# Working a nanobody across the helices of a DUF7660 protein

The surface this nanobody covered in the models was mostly helical, with loops at its edges and a mix of aromatic, polar and charged side chains. It belonged to a DUF7660 domain-containing protein from Bacteroidota. All structures and binding changes described here were computed, not measured.

Target sequence: MGNNTLPEEVTDRKSFVEFCNSLRTEFNADNDSWKNNTLSTFLEALESYANDIQGYYNNNHLGINADIPTWRTFAAILRGASIYE

Starting nanobody: QVQLVESGGGLVQPGGSLRLSCAASRSISGIFNVGWYRQAPGKERESVASHTPFLRPRYADSVKGRFTISRDNAKNTVYLQMNSLKPEDTAVYYCTTQRIRDGVRSWGQGTQVTVSS

Structure prediction before any mutation:
């Protein structure tokens, strides 16, 4: 049973690789926990969530500008795509 | 549109506990932002607790340590556990969701909580 690294903890390339491994491990253990559990649905959600992620930051008062590329935002987009409709 | 129905309000003595429930008309696993607001007579509606997937829950300073938000995605239900209640917690409590794209909120009808000796 894997613990997932939170996107807020992803600050460099090394932690991003670990984060990706965490996502893969979670998916392989229980892919039904992901609403978007096919490549097609995941990529569609990735596009949609990448477009909308500034709203996530705003709604939660995180003070993050999604137009600034960061390892945290890349991880957050991947994490949200697992469930974002 | 998500319909939200609160329950579990009532009259309780100071120091008591209540658990509020909020039933959603559709799945909440893909709806990121859920929360509770309250409005006391003569005051503005204020945020009490909120939860978004992949973030820690957040609480108003006035309720921190006493209130706990949780969700059960299988039951499409959001909860607010309220402990150590005080008279100043008296208010109508509203369950809410916030759409990510544009921040638009959906609200329940509210449930009255009255804390009185």
């Amino acid at each position: 049973m894997g613990n997932n690294t939170l996107p807020e903890e992803v600050t460099d390339r090394k932690s991003f690789v670990e984060f990706c491994n965490s996502l893969r491990t979670e998916f392989n253990a229980d892919n039904d926990s992901w609403k978007n559990n096919t490549l097609s649905t995941f990529l569609e959600a990735l596009e949609s969530y990448a477009n909308d992620i500034q709203g996530y930051y705003n709604n939660n008062h995180l003070g993050i500008n999604a137009d600034i590329p960061t390892w945290r935002t890349f991880a957050a987009i991947l994490r949200g795509a697992s469930i974002y409709e | 549109q998500v319909q939200l129905v609160e329950s579990g309000g009532g009259l309780v003595q100071p120091g008591g506990s209540l658990r509020l429930s909020c039933a959603a008309s559709r799945s909440i696993s893909g709806i990121f932002n859920v929360g509770w607001y309250r409005q006391a007579p003569g005051k503005e509606r204020e945020s009490v607790a909120s939860h978004t997937p992949f973030l820690r829950p957040r609480y108003a300073d006035s309720v921190k340590g006493r209130f706990t938000i949780s969700r059960d995605n299988a039951k499409n239900t959001v909860y607010l556990q309220m402990n150590s209640l005080k008279p100043e917690d008296t208010a109508v409590y509203y369950c809410t969701t916030q759409r990510i794209r544009d921040g638009v909120r959906s609200w329940g009808q509210g449930t009255q909580v009255t804390v009185s000796s």

Residues are numbered sequentially along each chain, not by an antibody scheme. Every substitution was in the nanobody, and each variant was built on and compared with the baseline, the best design up to that point.

## 1. F32W

Phe32, in CDR1, had no steady contact with the target. Against the starting design, F32W came out ahead in predicted binding and became the baseline. Trp32 had no steady contact either, so the contacts did not explain the gain.

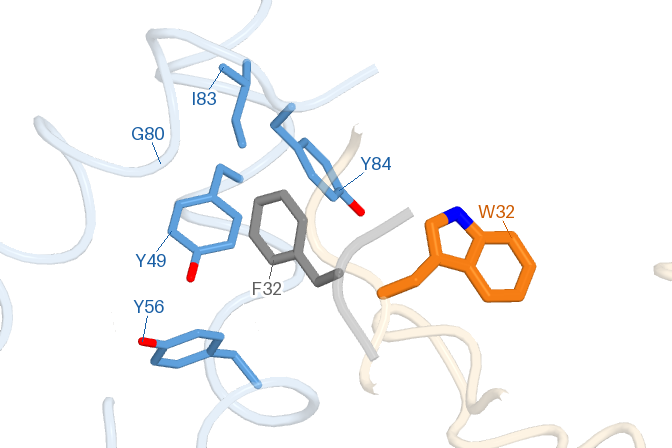
F32W near target Tyr49, Tyr56 and Tyr84, with the old side chain gray, the new one orange and target residues blue. Dashes in these pictures mark polar contacts in a single prediction; the discussion ignores those that don't recur across predictions.

## 2. Q98F

Gln98, in CDR3, hydrogen-bonded to and lay against target Asn59. Q98F was expected to weaken binding sharply. The complex could not be modelled reliably. Phenylalanine gave up the hydrogen bond and may have lacked room to compensate in this loop.

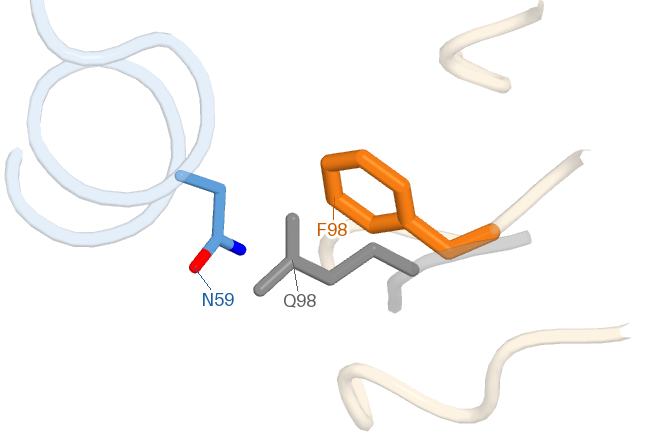
Q98F beside target Asn59.

## 3. I100A

Ile100, in CDR3, rested against target Tyr49, Gly55, Tyr56 and Tyr84. Under I100A, the predicted interaction was disfavoured. Ala100 reached only Tyr56, suggesting that the shorter side chain left hydrophobic surface uncovered.

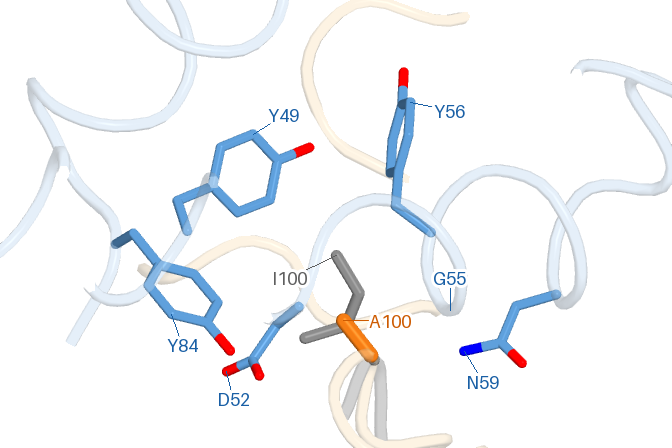
I100A with target Tyr49, Gly55, Tyr56 and Tyr84.

## 4. G103Y

Gly103, in CDR3, only grazed target Asn59. With G103Y, the baseline remained by far the better predicted binder. No dependable pose emerged, perhaps because the loop needed glycine's flexibility or small size.

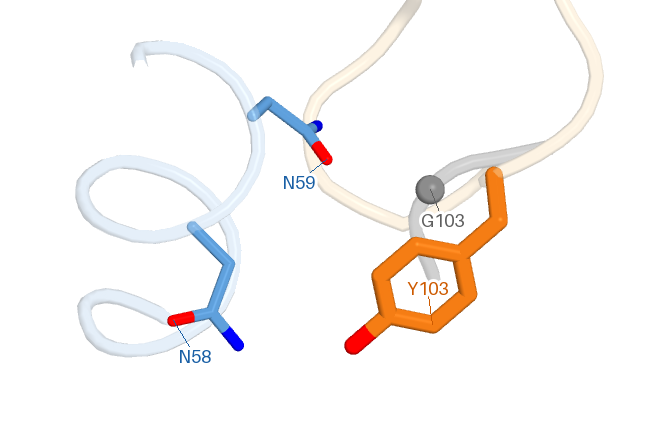
G103Y near target Asn58 and Asn59.

## 5. N33S/R58F/Q98F

Asn33 in CDR1 hydrogen-bonded to target Asn60, Arg58 in CDR2 brushed target Asn60 and His61, and Gln98 held target Asn59. Once all three were replaced, the nanobody was predicted to bind more loosely.

Ser33 hydrogen-bonded to Asn59 and Phe98 lay against it, but Phe58 found no lasting partner. The nanobody's Arg99 also lost its backbone hydrogen bond to Asn59. The new rings seemingly buried too little to offset the lost polar contacts.

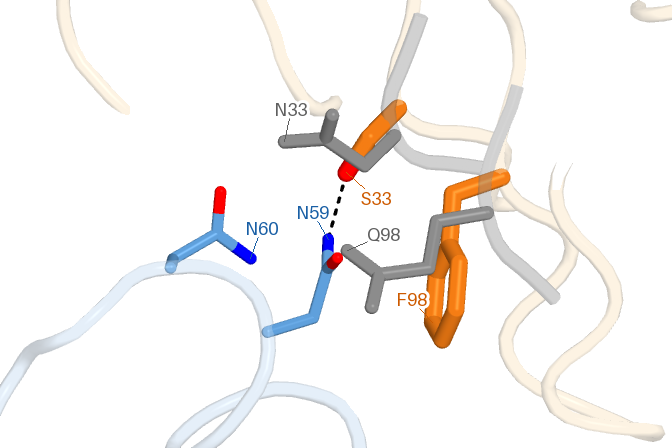
N33S and Q98F with target Asn59 and Asn60.

## 6. L55P

Leu55, in CDR2, nestled against target Tyr56, Asn60 and Leu62. The prediction was that L55P bound much less strongly than the baseline, and no reliable pose was found. Proline probably shortened the hydrophobic reach and constrained the loop's backbone.

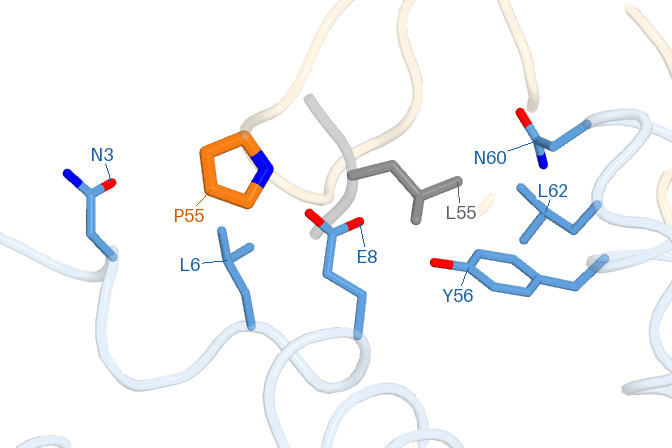
L55P overlaid on the baseline pose, with target Tyr56, Asn60 and Leu62.

## 7. G30L/R56W/I100E

Gly30 in CDR1 skimmed target Ile83 and Glu85, Arg56 in CDR2 formed salt bridges with target Glu8 and Glu9, and Ile100 covered the patch around target Tyr56. Against the baseline, the trio scored far worse in predicted binding.

Leu30 met Ile83, but Trp56 made only glancing contact with target Leu6 and Glu8, and Glu100 kept just Gly55 and Tyr56. Losing the salt bridges and putting a charge on a hydrophobic patch could both have contributed.

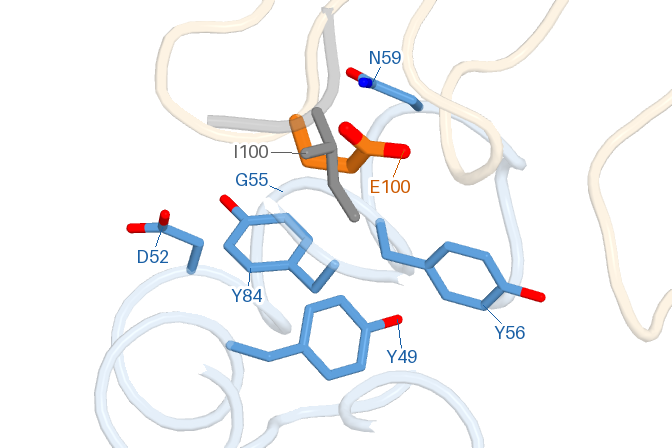
I100E with target Tyr49, Asp52, Gly55, Tyr56 and Tyr84.

## 8. R58F/Q98F/I100A

Arg58 lightly touched target Asn60 and His61, Gln98 bonded to target Asn59, and Ile100 lay across target Tyr49, Gly55, Tyr56 and Tyr84. R58F/Q98F/I100A was expected to improve binding greatly, and it became the baseline.

Phe58 settled against His61, and Phe98 spread over Gly55, Tyr56 and Asn59. Ala100 touched target Asp52 and Tyr56, with a backbone hydrogen bond to the latter. Q98F and I100A had each lowered predicted binding alone, so a plausible reading is that the smaller residue at 100 made room for the ring at 98. The share owed to R58F was not isolated.

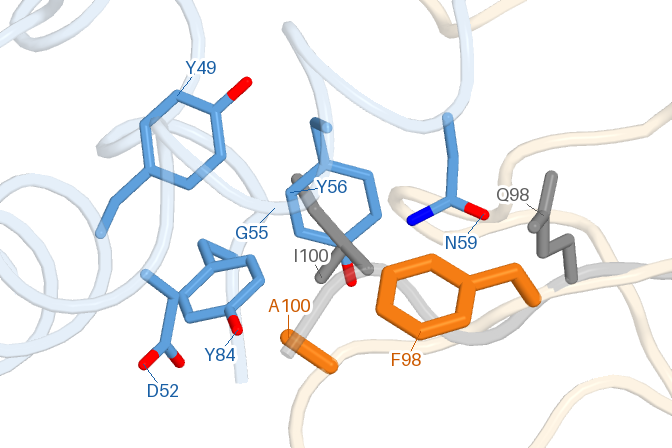
I100A and Q98F with target Asp52, Gly55, Tyr56 and Asn59.

## 9. R56K

Arg56 formed a salt bridge with target Glu8, touched target Leu62 and made a backbone hydrogen bond to target Asn60. It also sat near the like-charged target Arg72. Under R56K, predicted binding was essentially unaffected, and the baseline kept arginine.

Lys56 lost the salt bridge but retained contact with Glu8 and the backbone bond. That salt bridge was apparently dispensable, or its loss was offset by less repulsion from Arg72.

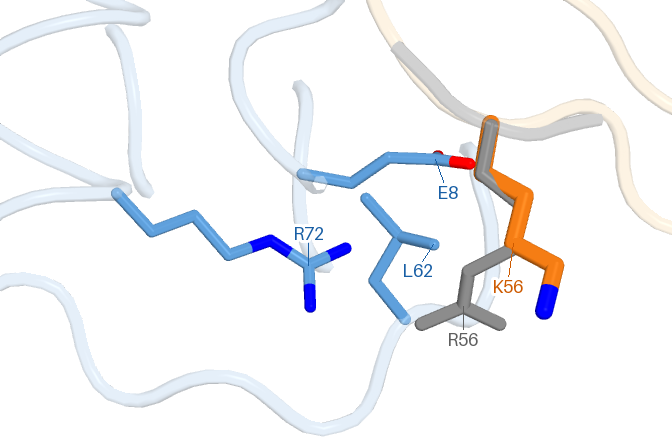
R56K with target Glu8, Leu62 and Arg72.

## 10. F58I

Phe58 leaned on target His61. Faced with F58I, the baseline was the stronger predicted binder by a wide margin. The variant had no trustworthy pose. Isoleucine is also hydrophobic, so the flat ring's fit against histidine probably mattered more than greasiness.

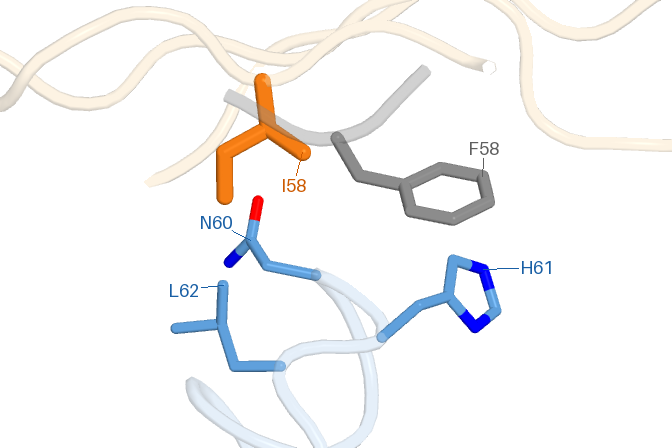
F58I with target Asn60, His61 and Leu62.

## 11. L55K/F58M/R101Y

Leu55 touched target Tyr57 and Leu62, and Phe58 touched target His61. Arg101, in CDR3, hydrogen-bonded to target Ser48 and the backbone of target Glu85. With these replaced, the nanobody was predicted to bind far more loosely.

The pose was unresolved. A charge in a hydrophobic spot, the missing ring at 58 and the loss of arginine's hydrogen bonds were all possible causes.

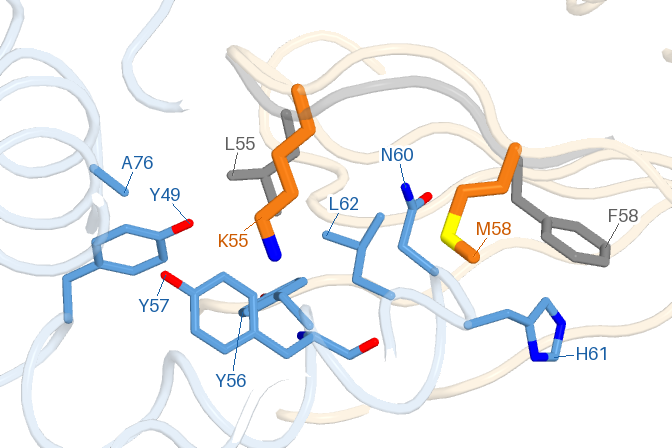
L55K and F58M overlaid on the baseline pose, with target Tyr57, His61 and Leu62.

## 12. S29N/G30T/N33S

In CDR1, Ser29 and Gly30 grazed target Lys35, and Gly30 also brushed target Ile83. Asn33 hydrogen-bonded to target Asn60 and the backbone of target Asn59. It seemed from the prediction that S29N/G30T/N33S bound more strongly, and it became the baseline.

Asn29 and Thr30 contributed little direct contact, while Ser33 lay against target Tyr56 and bonded to Asn59. The nanobody's Trp32 gained contacts with target Tyr49, Tyr56 and Gly80, as its neighbour Ile31 let go of those tyrosines. The substitutions may have jointly reseated the loop to make better use of tryptophan's broad ring.

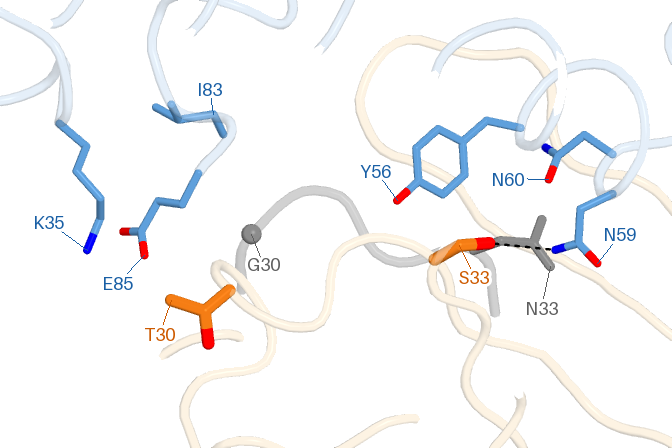
N33S and G30T with target Tyr56, Asn59, Ile83 and Glu85.

## 13. F54N/A100I/R101K

Phe54, in CDR2, covered target Arg79, Gly80 and Ile83. Ala100 sat against target Asp52, Gly55 and Tyr56, and Arg101 formed a salt bridge with Asp52. Relative to the baseline, this combination was far worse in predicted binding.

No convincing pose formed. Asparagine removed a hydrophobic ring and isoleucine may have crowded the nanobody's Phe98, though neither effect could be separated from the lysine swap.

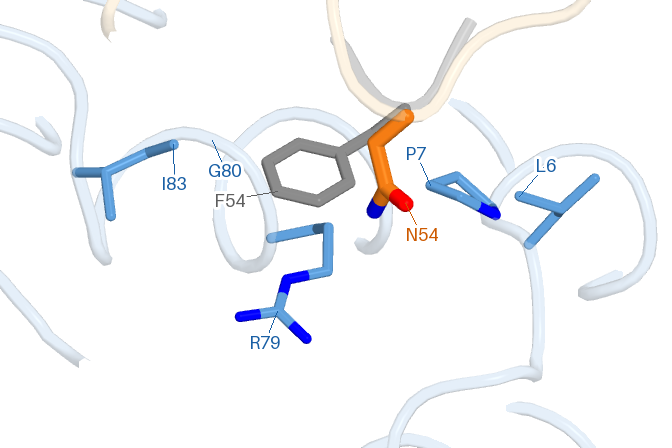
F54N overlaid on the baseline pose, with target Arg79, Gly80 and Ile83.

## 14. W32V/F54W/F98Q

Trp32 lay among target Tyr49, Tyr56, Gly80, Ile83 and Tyr84. Phe54 covered target Arg79, Gly80 and Ile83, and Phe98 covered target Gly55, Tyr56 and Asn59. W32V/F54W/F98Q was expected to weaken binding substantially.

The pose shifted. Val32 had no steady contact, and Gln98 held only Asn59. Trp54 kept the old contacts and added target Pro7, so the lost rings at 32 and 98 were the likelier problem.

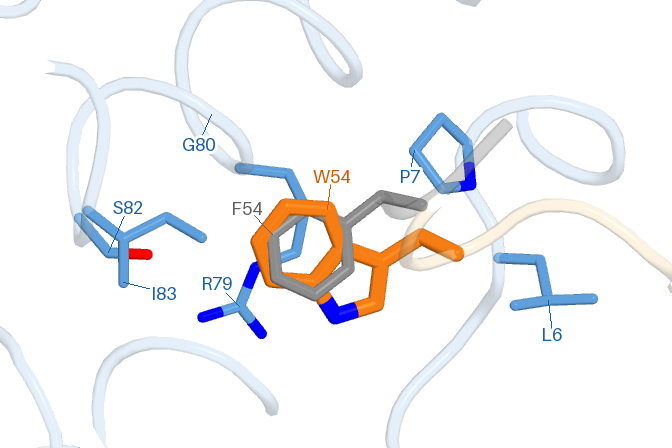
F54W with target Pro7, Arg79, Gly80 and Ile83.

## 15. R56Y/P57Y/R101V

Arg56 paired with target Glu8, Pro57 in CDR2 skimmed target Asn60, and Arg101 paired with target Asp52. Under these substitutions, the predicted interaction was strongly disfavoured. The models gave no reliable pose. Removing both positive charges facing acidic residues may have hurt, as may the added bulk in CDR2.

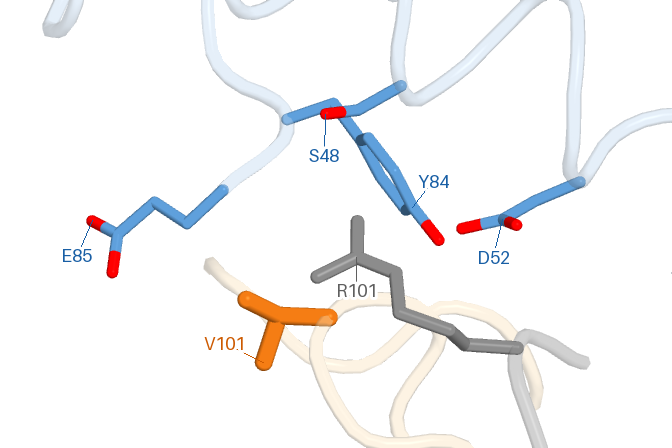
R101V overlaid on the baseline pose, with target Ser48, Asp52, Tyr84 and Glu85.

## 16. A100E

Ala100 fitted against target Asp52, Gly55 and Tyr56, with a backbone hydrogen bond to Tyr56. With A100E, the baseline remained much the better predicted binder.

Glu100 touched only Tyr56 and lost the backbone bond, while the nanobody's Trp32 and Ser33 slipped off that tyrosine. A longer, negative side chain near Asp52 probably brought both crowding and repulsion.

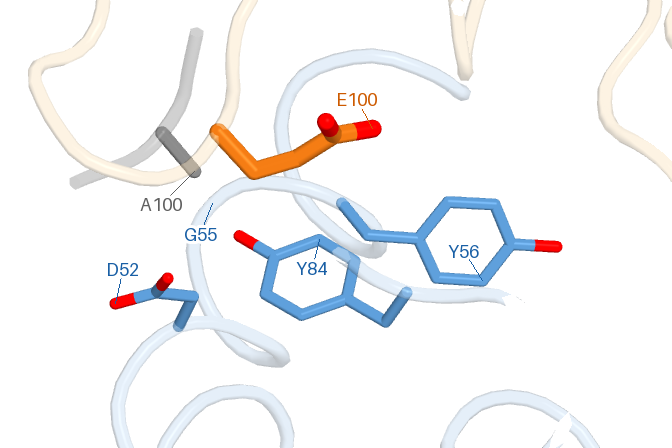
A100E with target Asp52, Gly55, Tyr56 and Tyr84.

## 17. S50L/F98L/R101Y

Ser50, in CDR2, hydrogen-bonded to the backbone of target Asn59. Phe98 lay over target Gly55, Tyr56 and Asn59, and Arg101 paired with target Asp52. Once these were substituted, the nanobody was predicted to bind much more loosely.

No dependable pose remained. The variant gave up a hydroxyl, a well-seated ring and a positive charge, any of which might have mattered.

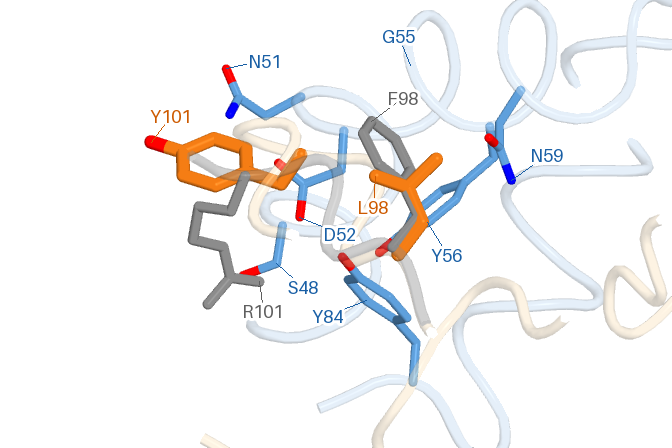
R101Y and F98L overlaid on the baseline pose, with target Asp52, Gly55, Tyr56 and Asn59.

## What this target wants from a binder

The best design was variant 12, carrying S29N/G30T/F32W/N33S/R58F/Q98F/I100A. Its predicted binding was far better than the starting nanobody's, and its interface was modelled with confidence.

Final nanobody: QVQLVESGGGLVQPGGSLRLSCAASRSINTIWSVGWYRQAPGKERESVASHTPFLRPFYADSVKGRFTISRDNAKNTVYLQMNSLKPEDTAVYYCTTFRARDGVRSWGQGTQVTVSS

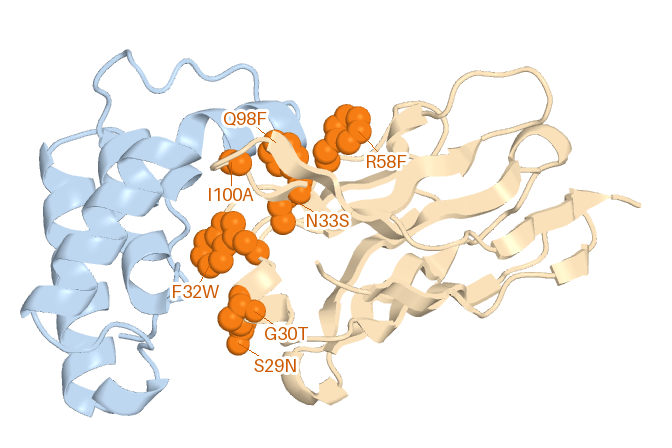
The final complex, with the target pale blue, the nanobody pale orange and side chains that differ from the start as orange spheres.

The predictions favoured hydrophobic cover around target Tyr56, supplied by the nanobody's Trp32, Leu55 and Phe98. Phe98 paid off when accompanied by small Ala100 and by Phe58, whose ring met target His61. Nanobody Phe54 extended the cover to target Arg79, Gly80 and Ile83.

Polar side chains completed the modelled interface. Nanobody Ser33, Ser50 and Arg105 hydrogen-bonded to target Asn59, and Thr52 to target Asn60. Arg101 and Arg56 faced target Asp52 and Glu8, respectively. Lysine served about as well at 56, while position 101 was never varied alone.

The clearest things to avoid, according to the predictions, were proline at nanobody position 55, isoleucine at 58, glutamate at 100 and tyrosine at 103. Positions 98 and 100 were best chosen together, since substitutions disfavoured singly became part of the strongest predicted binder.